The target was a DUF2188 domain-containing protein from Caulobacteraceae, possibly a single domain of it. Its site comprised an arginine-rich helix and the neighbouring strands, with hydrophobic side chains between them.

Target sequence: MQKLFEIVPRRGAWDVVHNHVGFRRYPEKREAIRVALLLGRMQLRLADEAEVVLRDGSGAPRARRHYSPDGGQGLQH

Starting antibody Fv: VH: QVQLVQSGAEVKKPGSSVKVSCKTSGGTFSYYIINWVRQAPGQGPEWMGRVLVILGSANYAQKFQGRITITADKSTSTAYMELSSLTSEDTAIYYCARIAFLGDNYNREYWGQGTLVTVSS VL: QSVLTQPPSASGTPGQRVTISCSGSSSNFGGIDINWYQHLPGTAPKLLMSSDGSRASGVPARFSGSKSGTSASLAISGLRSEDEADYYCASNDYFKETTVFGGGTKLTVL

A model of the two together, with the target as the first chain:
């Protein structure tokens, strides 16, 4: 199953969101990014695909990273 | 208190490999990123790569991709950087540095003493 | 891929305010921050400004930094002879998990 993790700005902070449900809020953008990327990489240990999406204040995707267990295709480094 | 102690200086021949160790003390090793940076004579610092200790996952600068391996041993709180296919242009002081992965310690970086690697025939 | 451009040199007299610029060739909303390092010969680089914009531990308040997009500036007020050093900016791309150093600025205190 593909897991989706999103990093969204909200009220002067940054949320990591999973399956449209807020997972955790971080005061700093880099913290939210680091946690979301960690969660995405951990899905590979469960043999799941994952996608991590950074969104801006309008909701537009600004960056994506895909994790695939079948050879690490995409930006897993 | 917090210390990063690197292995001693090495003299290597072209075409060989070097493995530099970086033993850390203070804090919980798994909470950190270990950066590797080198500085050749007359040049500025050059980031080589890093390891995220909790996962053992590494990221490398493109220049070194294919001949660098960075690892972490949680049982000894030691990070390693191995660079293969050495040339004289790899002569440099090699540094490790510890940075918190998360939390309010972002304004603290701790650096090892440096390891001189000389590549000559 | 990203290139950080710094002026190769800067100078000032004691008591002056000097600034050192750092500019990137690319923009990434994904989490590029700029750190500043002081480098003295024979020592490891010393972090001056962390990636969250604050001064590193033990750095005097006369050092300050600003950032706009992929550009940053380090300011040194009340310049002292001991500030004569090489200064490097470094970009951290948290999404790509990579770091790039600038070419450096040699600061001379006249």
């Amino acid at each position: 199953m593909q897991k989706l993790f999103e990093i969204v700005p909200r009220r002067g902070a940054w949320d990591v969101v999973h399956n449209h449900v807020g997972f955790r809020r971080y005061p700093e953008k880099r913290e939210a990014i680091r946690v979301a990327l960690l969660l995405g990489r951990m899905q590979l240990r469960l043999a799941d695909e994952a996608e991590v999406v950074l969104r801006d204040g309008s909701g537009a995707p600004r960056a994506r990273r895909h994790y695939s267990p079948d050879g690490g295709q995409g930006l897993q480094h | 208190q917090v210390q990063l102690v690197q292995s001693g200086a090495e003299v290597k021949k072209p075409g060989s490999s070097v493995k530099v160790s970086c033993k850390t003390s203070g804090g919980t090793f798994s909470y950190y990123i270990i950066n590797w940076v080198r500085q050749a004579p007359g040049q500025g610092p050059e980031w080589m790569g890093r390891v995220l200790v909790i996962l053992g996952s590494a990221n490398y600068a493109q220049k070194f991709q294919g001949r660098i391996t960075i690892t972490a041993d949680k049982s000894t709180s030691t990070a390693y950087m191995e660079l293969s296919s050495l040339t004289s242009e790899d002569t440099a002081i090699y540094y490790c540095a510890r940075i918190a992965f998360l939390g309010d310690n972002y304004n603290r970086e701790y650096w090892g003493q440096g390891t001189l690697v000389t590549v000559s025939s | 891929q990203s290139v950080l451009t710094q002026p190769p040199s800067a100078s000032g007299t004691p008591g002056q305010r000097v600034t050192i610029s750092c500019s990137g060739s690319s923009s990434n909303f994904g989490g590029i921050d700029i750190n500043w390092y002081q480098h003295l010969p024979g020592t490891a680089p010393k972090l001056l400004m962390s990636s969250d914009g604050s001064r590193a531990s033990g750095v005097p308040a006369r050092f300050s930094g600003s950032k706009s997009g992929t550009s940053a500036s380090l300011a040194i007020s009340g310049l002292r002879s001991e500030d004569e050093a090489d200064y490097y900016c470094a970009s951290n791309d948290y999404f790509k998990e990579t770091t790039v150093f600038g070419g450096g600025t040699k600061l001379t205190v006249l």

All structures and binding effects were predicted from computer models of the interface, and none was measured. Numbering is sequential along each chain. Antibody residues are marked VH or VL, and unmarked residues belong to the target.

## Variant 1

VH F101M with VL S51K/D52E gave a large predicted loss against the starting design. VH Phe101 had rested against Arg34 and Leu38, while VL Ser51 and VL Asp52 held Arg30 through a hydrogen bond and a salt bridge. A lysine beside Arg30 may have been repelled, but the variant could not be placed reliably, so the cause stayed open.

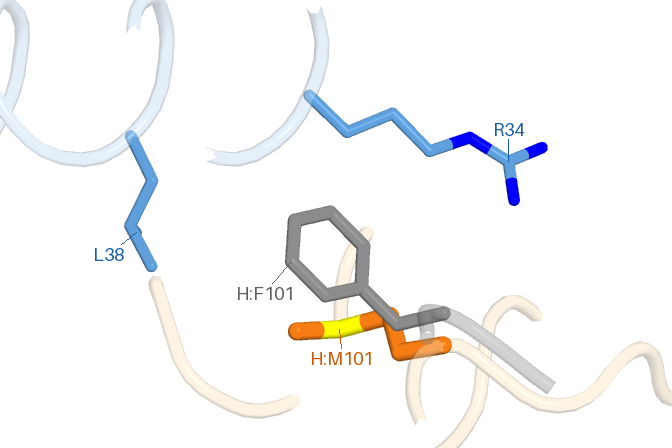
VH F101M is overlaid on the earlier pose near Arg34 and Leu38, with the old side chain gray, the new one orange and target residues blue. These views use one predicted model apiece and draw its polar contacts as dashes; the discussion ignores those that don't recur across predictions.

## Variant 2

With VH Y106W and VL G31W/F95Y, the antibody was far less likely to bind, by the model. VH Tyr106 had lain along the helix, VL Gly31 had grazed Lys29 and Ile33, and VL Phe95 had sat among Ile33, Leu37, Val52 and Leu54. Each replacement added bulk, making crowding plausible, though no dependable complex emerged to show it.

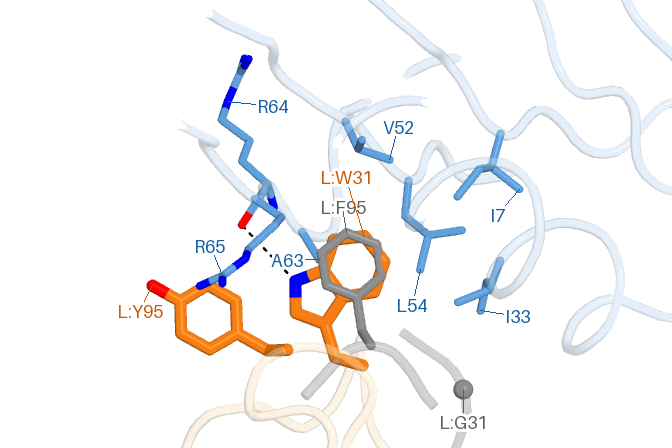
VL G31W/F95Y is shown with target residues including Ile33, Val52, Leu54 and Arg65.

## Variant 3

VH S57G/N59F/Y106H sharply reduced predicted binding. VH Ser57 and VH Asn59 had only brushed Arg41 and Arg65, respectively, whereas VH Tyr106 had covered Arg30, Glu31 and Arg34. Histidine offered less surface for that role, but the binding mode was too uncertain to assign blame.

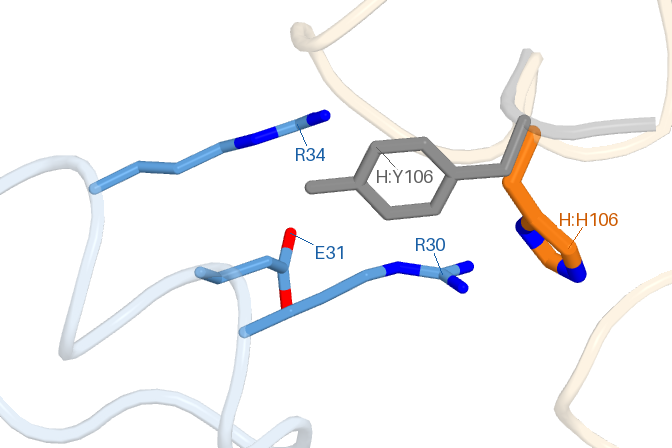
VH Y106H is overlaid on the earlier pose beside Arg30, Glu31 and Arg34.

## Variant 4

Combining VH G103Y with VL G31F/E97G was predicted to be very harmful. Glycines at the edge of the interface became aromatic, and the VL Glu97 carboxylate that had paired with Arg41 and Arg65 was removed. Crowding or lost charge pairing could have contributed, though the model found no trustworthy arrangement.

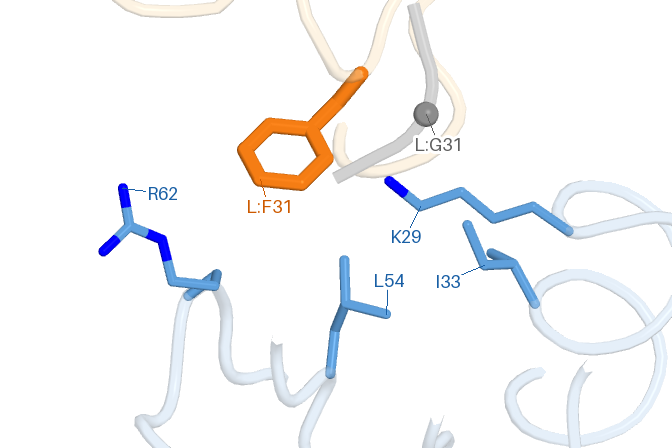
VL G31F is overlaid on the earlier pose near Lys29, Ile33, Leu54 and Arg62.

## Variant 5

VL G31S/S51A/Y94F left predicted binding about unchanged and was not kept. VL Phe94 retained the tyrosine's contacts with Arg30, Ile33 and Arg34, suggesting that the hydroxyl was dispensable, and VL Ser31 stayed peripheral. Arg30 lost its hydrogen bond from VL Ser51 and its salt bridge with VL Asp52, while VL Phe95 picked up Ile7.

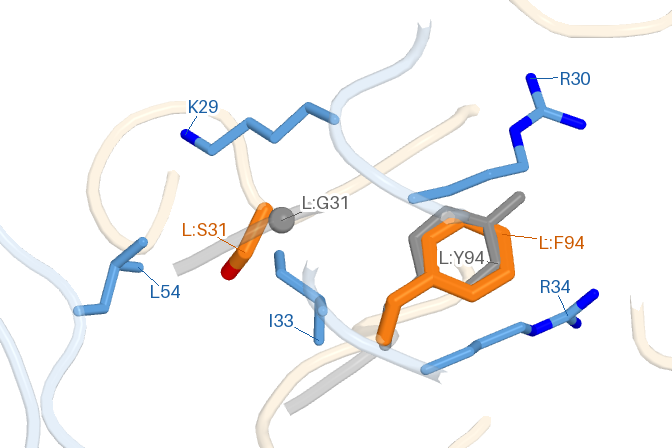
VL G31S/Y94F is shown with Lys29, Arg30, Ile33, Arg34 and Leu54.

## Variant 6

The variant carrying VH I54W and VL F29M/D33W was predicted to bind much more weakly. VH Ile54 had skimmed Leu38, VL Phe29 had leaned on Arg62, and VL Asp33 had paired with Arg30. Losing that acid or accommodating the tryptophans may have been costly, but the new contacts could not be established.

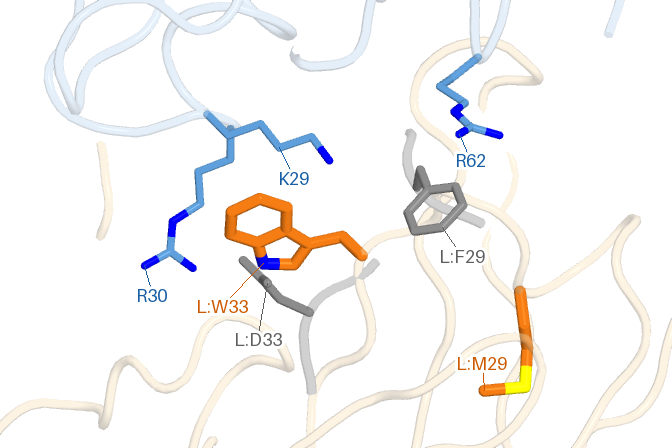
VL F29M/D33W is shown with Lys29, Arg30 and Arg62.

## Variant 7

VL G30F produced a large predicted gain and became the working design. The glycine had hardly reached the target. VL Phe30 lay against Trp14, Leu54, Arg55, Asp56 and Arg62, and its backbone hydrogen-bonded to Lys29. The ring probably helped by covering an unused, partly hydrophobic patch. Nearby, VL Phe29 gave up its packing against Arg62.

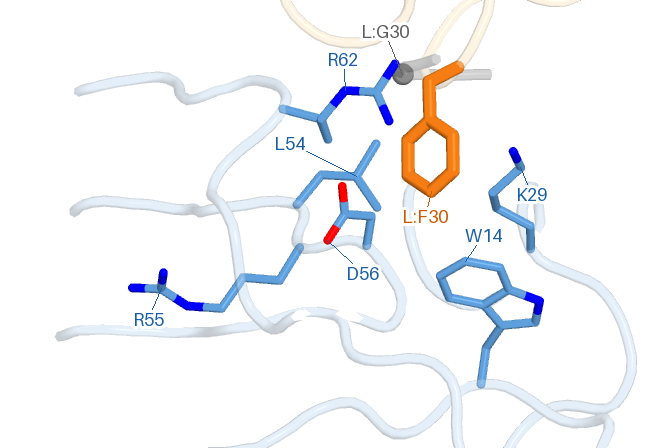
VL G30F is shown with Trp14, Lys29, Leu54, Arg55, Asp56 and Arg62.

## Variant 8

Adding VL G31A/D33E/Y94L improved predicted binding, and all three mutations were carried forward. VL Asp33 had only grazed Arg30 in the working design, whereas the longer glutamate lay against it and formed a salt bridge. VL Leu94 kept Arg30 and Ile33 but released Arg34, and VL Ala31 remained marginal. The acid's extra reach was a plausible explanation, although it was not tested alone.

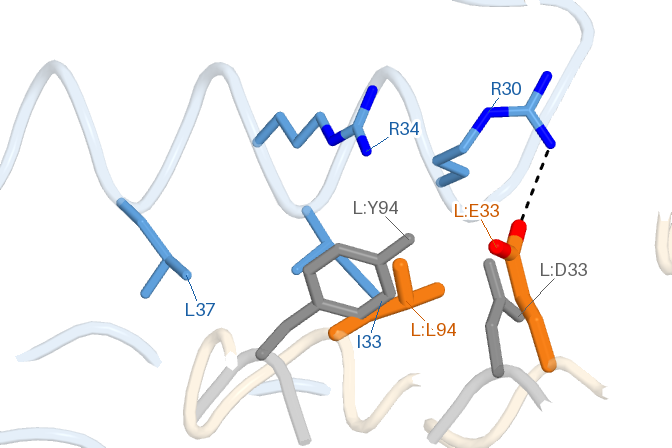
VL D33E/Y94L is shown with Arg30, Ile33, Arg34 and Leu37.

## Variant 9

VH A100G was predicted to be harmful and was dropped. The backbone hydrogen bond to Arg34 survived, but neighbouring VH Phe101 lost contact with Val35. Alanine may have steadied the loop better than the more flexible glycine.

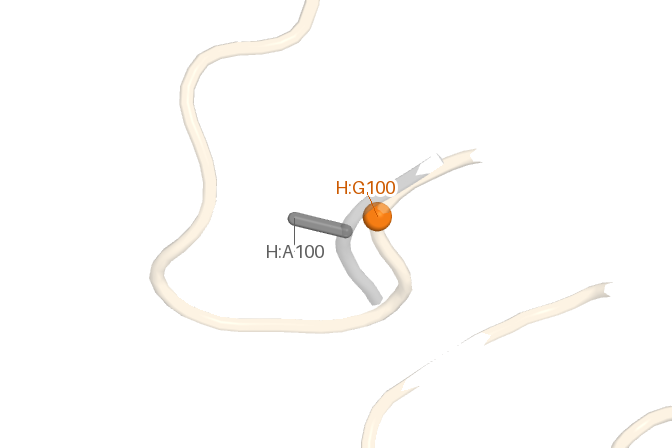
VH A100G is shown with no target residue close enough to be drawn.

## Variant 10

VL N28D/F30G/E33D brought a large predicted loss. The contacts of VL Phe30 around Trp14 disappeared, as did the salt bridge from VL Glu33 to Arg30 and the hydrogen bond from VL Asn28 to His77. Given the earlier effect of VL G30F alone, removing the ring probably contributed substantially.

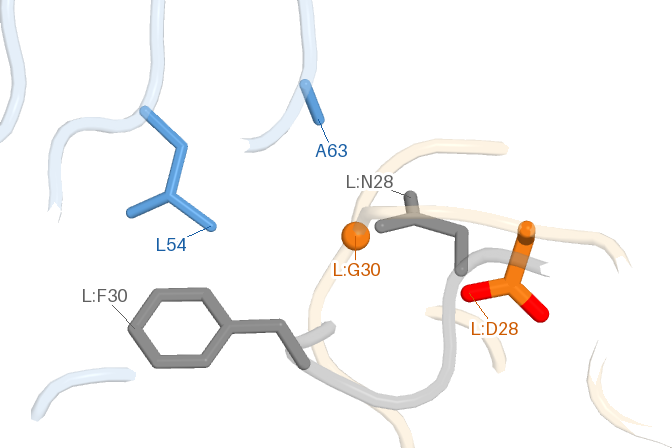
VL N28D/F30G is shown near Leu54 and Ala63, with the old binder overlaid on the new pose.

## Variant 11

On its own, VL N28D was predicted to be harmless but offered no clear gain, so the working design stood. The aspartate exchanged the asparagine's contacts with His77 for a salt bridge to Arg62, while VL Phe95 and VL Lys96 lost touch with Leu75. These changes may have roughly cancelled.

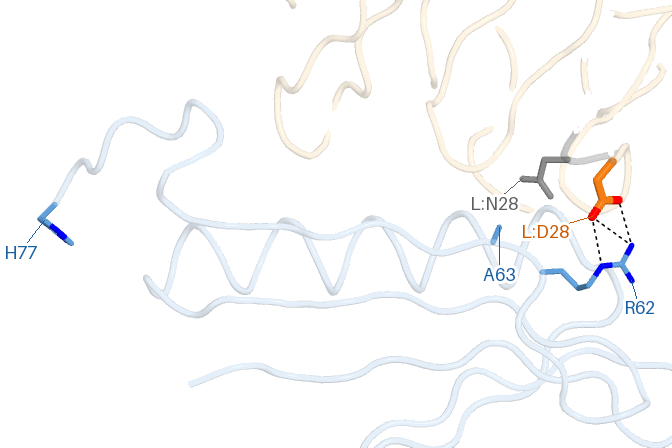
VL N28D is shown with Arg62, Ala63 and His77.

## Variant 12

After VL F29S, predicted binding was essentially unchanged, and the mutation was not retained. By this stage VL Phe29 only brushed Arg62, so its ring apparently contributed little. The serine made no lasting target contact, although VL Asn28 gained a hydrogen bond to the Arg62 backbone.

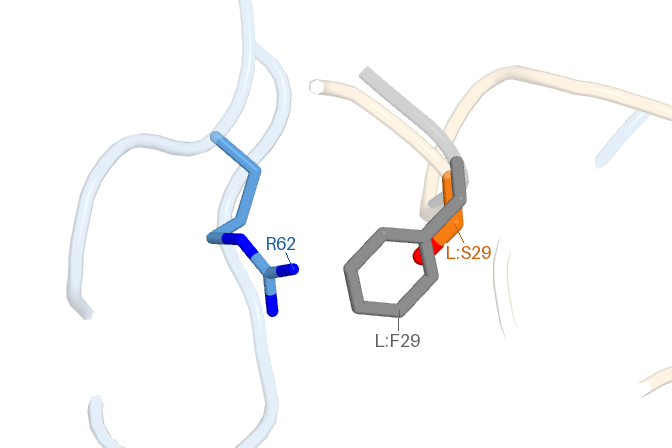
VL F29S is shown with Arg62.

## Variant 13

VL F95E made the antibody far less likely to bind, by the model. VL Phe95 had spanned helix and strands, touching Ile7, Ile33, Leu37, Val52, Leu54 and Ala63 through Arg65. No reliable complex was obtained with glutamate. A charged side chain probably suited this hydrophobic pocket poorly, despite the surrounding arginines.

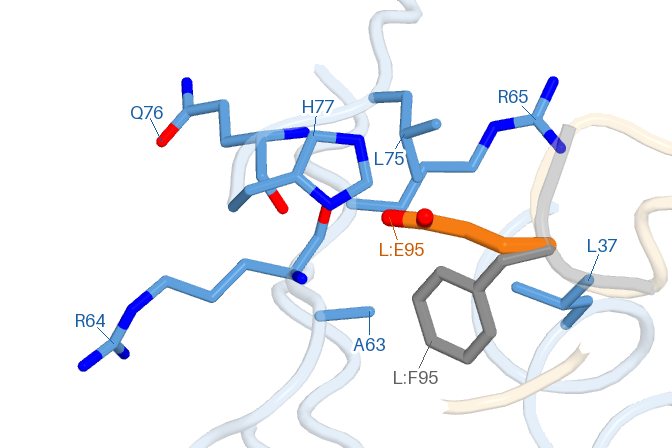
VL F95E is overlaid on the earlier pose near residues including Leu37, Ala63, Arg64 and Arg65.

## Variant 14

VH I54N with VL L94R/F95Y greatly reduced predicted binding. VH Ile54 had been marginal, but VL Leu94 had touched Arg30 and Ile33, where an arginine risked repulsion. VL Tyr95 added a hydroxyl to the ring that had occupied the hydrophobic pocket. The model could not settle on a placement, and neither explanation was isolated.

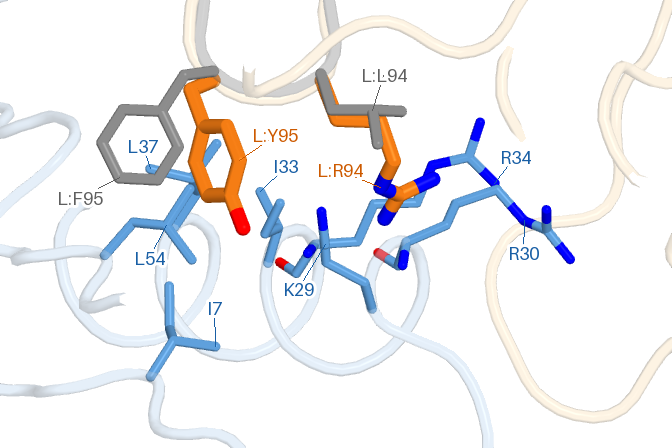
VL L94R/F95Y is overlaid on the earlier pose near residues including Arg30, Ile33, Leu37 and Leu54.

## Variant 15

For VH L55H/L102V/Y106W, the predicted loss was large. VH His55 kept Leu38 and Arg41 but lacked the leucine's contacts with Met42 and Arg45. The shorter VH Val102 retained Glu31 but no longer reached Val35, and VH Trp106 lost the tyrosine's contact with Arg30. Thinner packing along the helix was the likely combined cause.

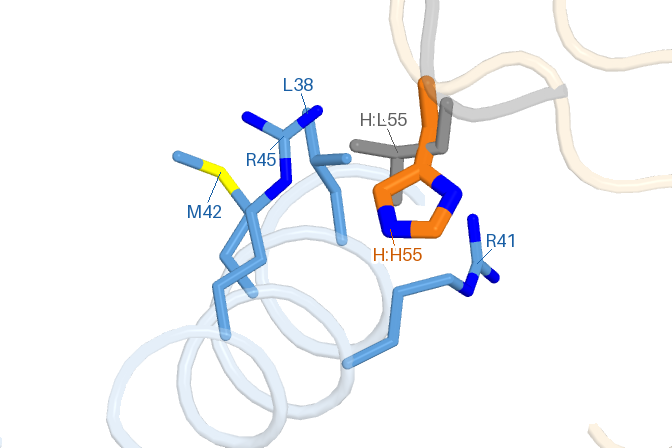
VH L55H is shown with Leu38, Arg41, Met42 and Arg45.

## Variant 16

With VH L55E and VL K96F/E97Q, the antibody was predicted to bind far more weakly. VH Glu55 gained a salt bridge to Arg41 but lost Met42 and Arg45. VL Gln97 offered only a hydrogen bond to Arg41 in place of salt bridges to Arg41 and Arg65. VL Phe96 lost the lysine's contact with Leu75, and VL Phe95 withdrew from Ile7, Ile33 and Leu75. Loosening this VL loop may have outweighed the new charge pair.

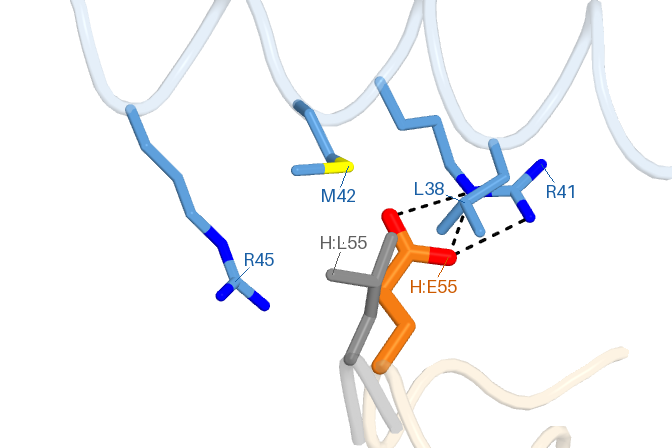
VH L55E is shown with Leu38, Arg41, Met42 and Arg45.

## Variant 17

VH I54F/A100Y/L102A was predicted to be harmful. VH Phe54 remained as peripheral as the isoleucine, VH Tyr100 lost the backbone hydrogen bond to Arg34, and VH Ala102 gave up the leucine's packing against Glu31 and Val35. Either loss could have weakened the modelled hold on the helix.

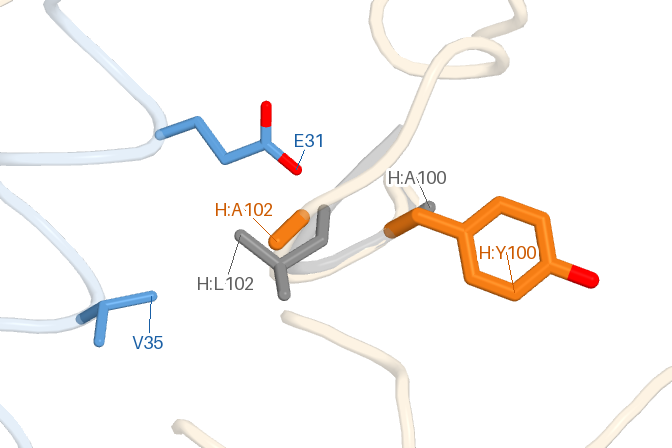
VH A100Y/L102A is shown with Glu31 and Val35.

## Variant 18

VH L55Q with VL N28D/N92E was predicted to be helpful and became the working design. VH Gln55 gave up Met42 and Arg45 but stayed against Leu38 and Arg41, adding hydrogen bonds to Arg41 and the Leu38 backbone. VL Glu92 formed a salt bridge to Arg34 where the asparagine had made no stable contact, and VL Asp28 again traded His77 for Arg62. Because VL N28D alone had been neutral, the gain probably involved one or both of the other mutations.

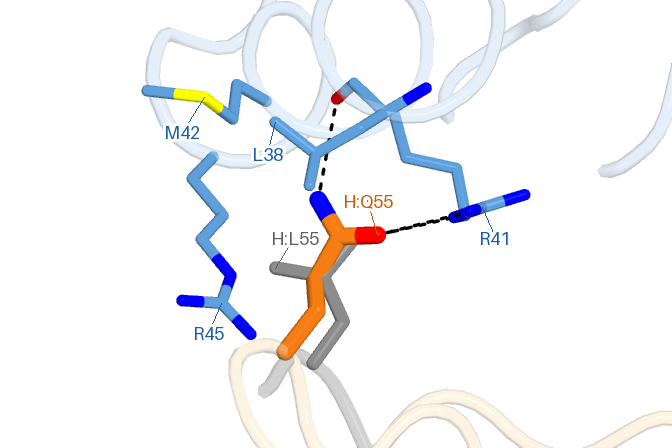
VH L55Q is shown with Leu38, Arg41, Met42 and Arg45.

## Final design

Variant 18 was the best overall and was predicted to bind much more tightly than the starting design. It carried VH L55Q and VL N28D/G30F/G31A/D33E/N92E/Y94L.

Final sequence: VH: QVQLVQSGAEVKKPGSSVKVSCKTSGGTFSYYIINWVRQAPGQGPEWMGRVLVIQGSANYAQKFQGRITITADKSTSTAYMELSSLTSEDTAIYYCARIAFLGDNYNREYWGQGTLVTVSS VL: QSVLTQPPSASGTPGQRVTISCSGSSSDFFAIEINWYQHLPGTAPKLLMSSDGSRASGVPARFSGSKSGTSASLAISGLRSEDEADYYCASEDLFKETTVFGGGTKLTVL

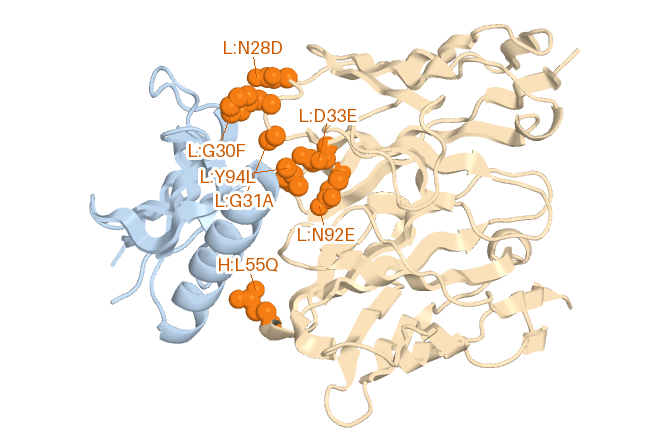
The final complex is shown with the target pale blue, the binder pale orange and side chains that differ from the start as orange spheres.

## What the predictions favored

The clearest preferences were for phenylalanine at VL 30, against Trp14 and Leu54, and at VL 95, in the pocket between helix and strands. Around these rings, the best design placed acids within reach of arginines: VL Glu33 at Arg30, VL Glu92 at Arg34, and VL Glu97 at Arg41 and Arg65. Support for those acids came only from combined mutations, and pairing VL Asp28 with Arg62 brought no gain by itself.

Along the helix, the predictions favored alanine over glycine at VH 100 and, less certainly, keeping the packing of VH Phe101, VH Leu102 and VH Tyr106. VH 55 accommodated leucine or a hydrogen-bonding glutamine, VL 94 accepted an aromatic ring or leucine, and VL 29 needed no ring once VL Phe30 was present.

The model disfavored glutamate at VL 95 and glycine at VL 30. It also disfavored combinations that removed the VL Glu97 charge, shortened VH Leu102, put tyrosine at VL 95 or a large ring at VL 31, or brought positive charge near Arg30.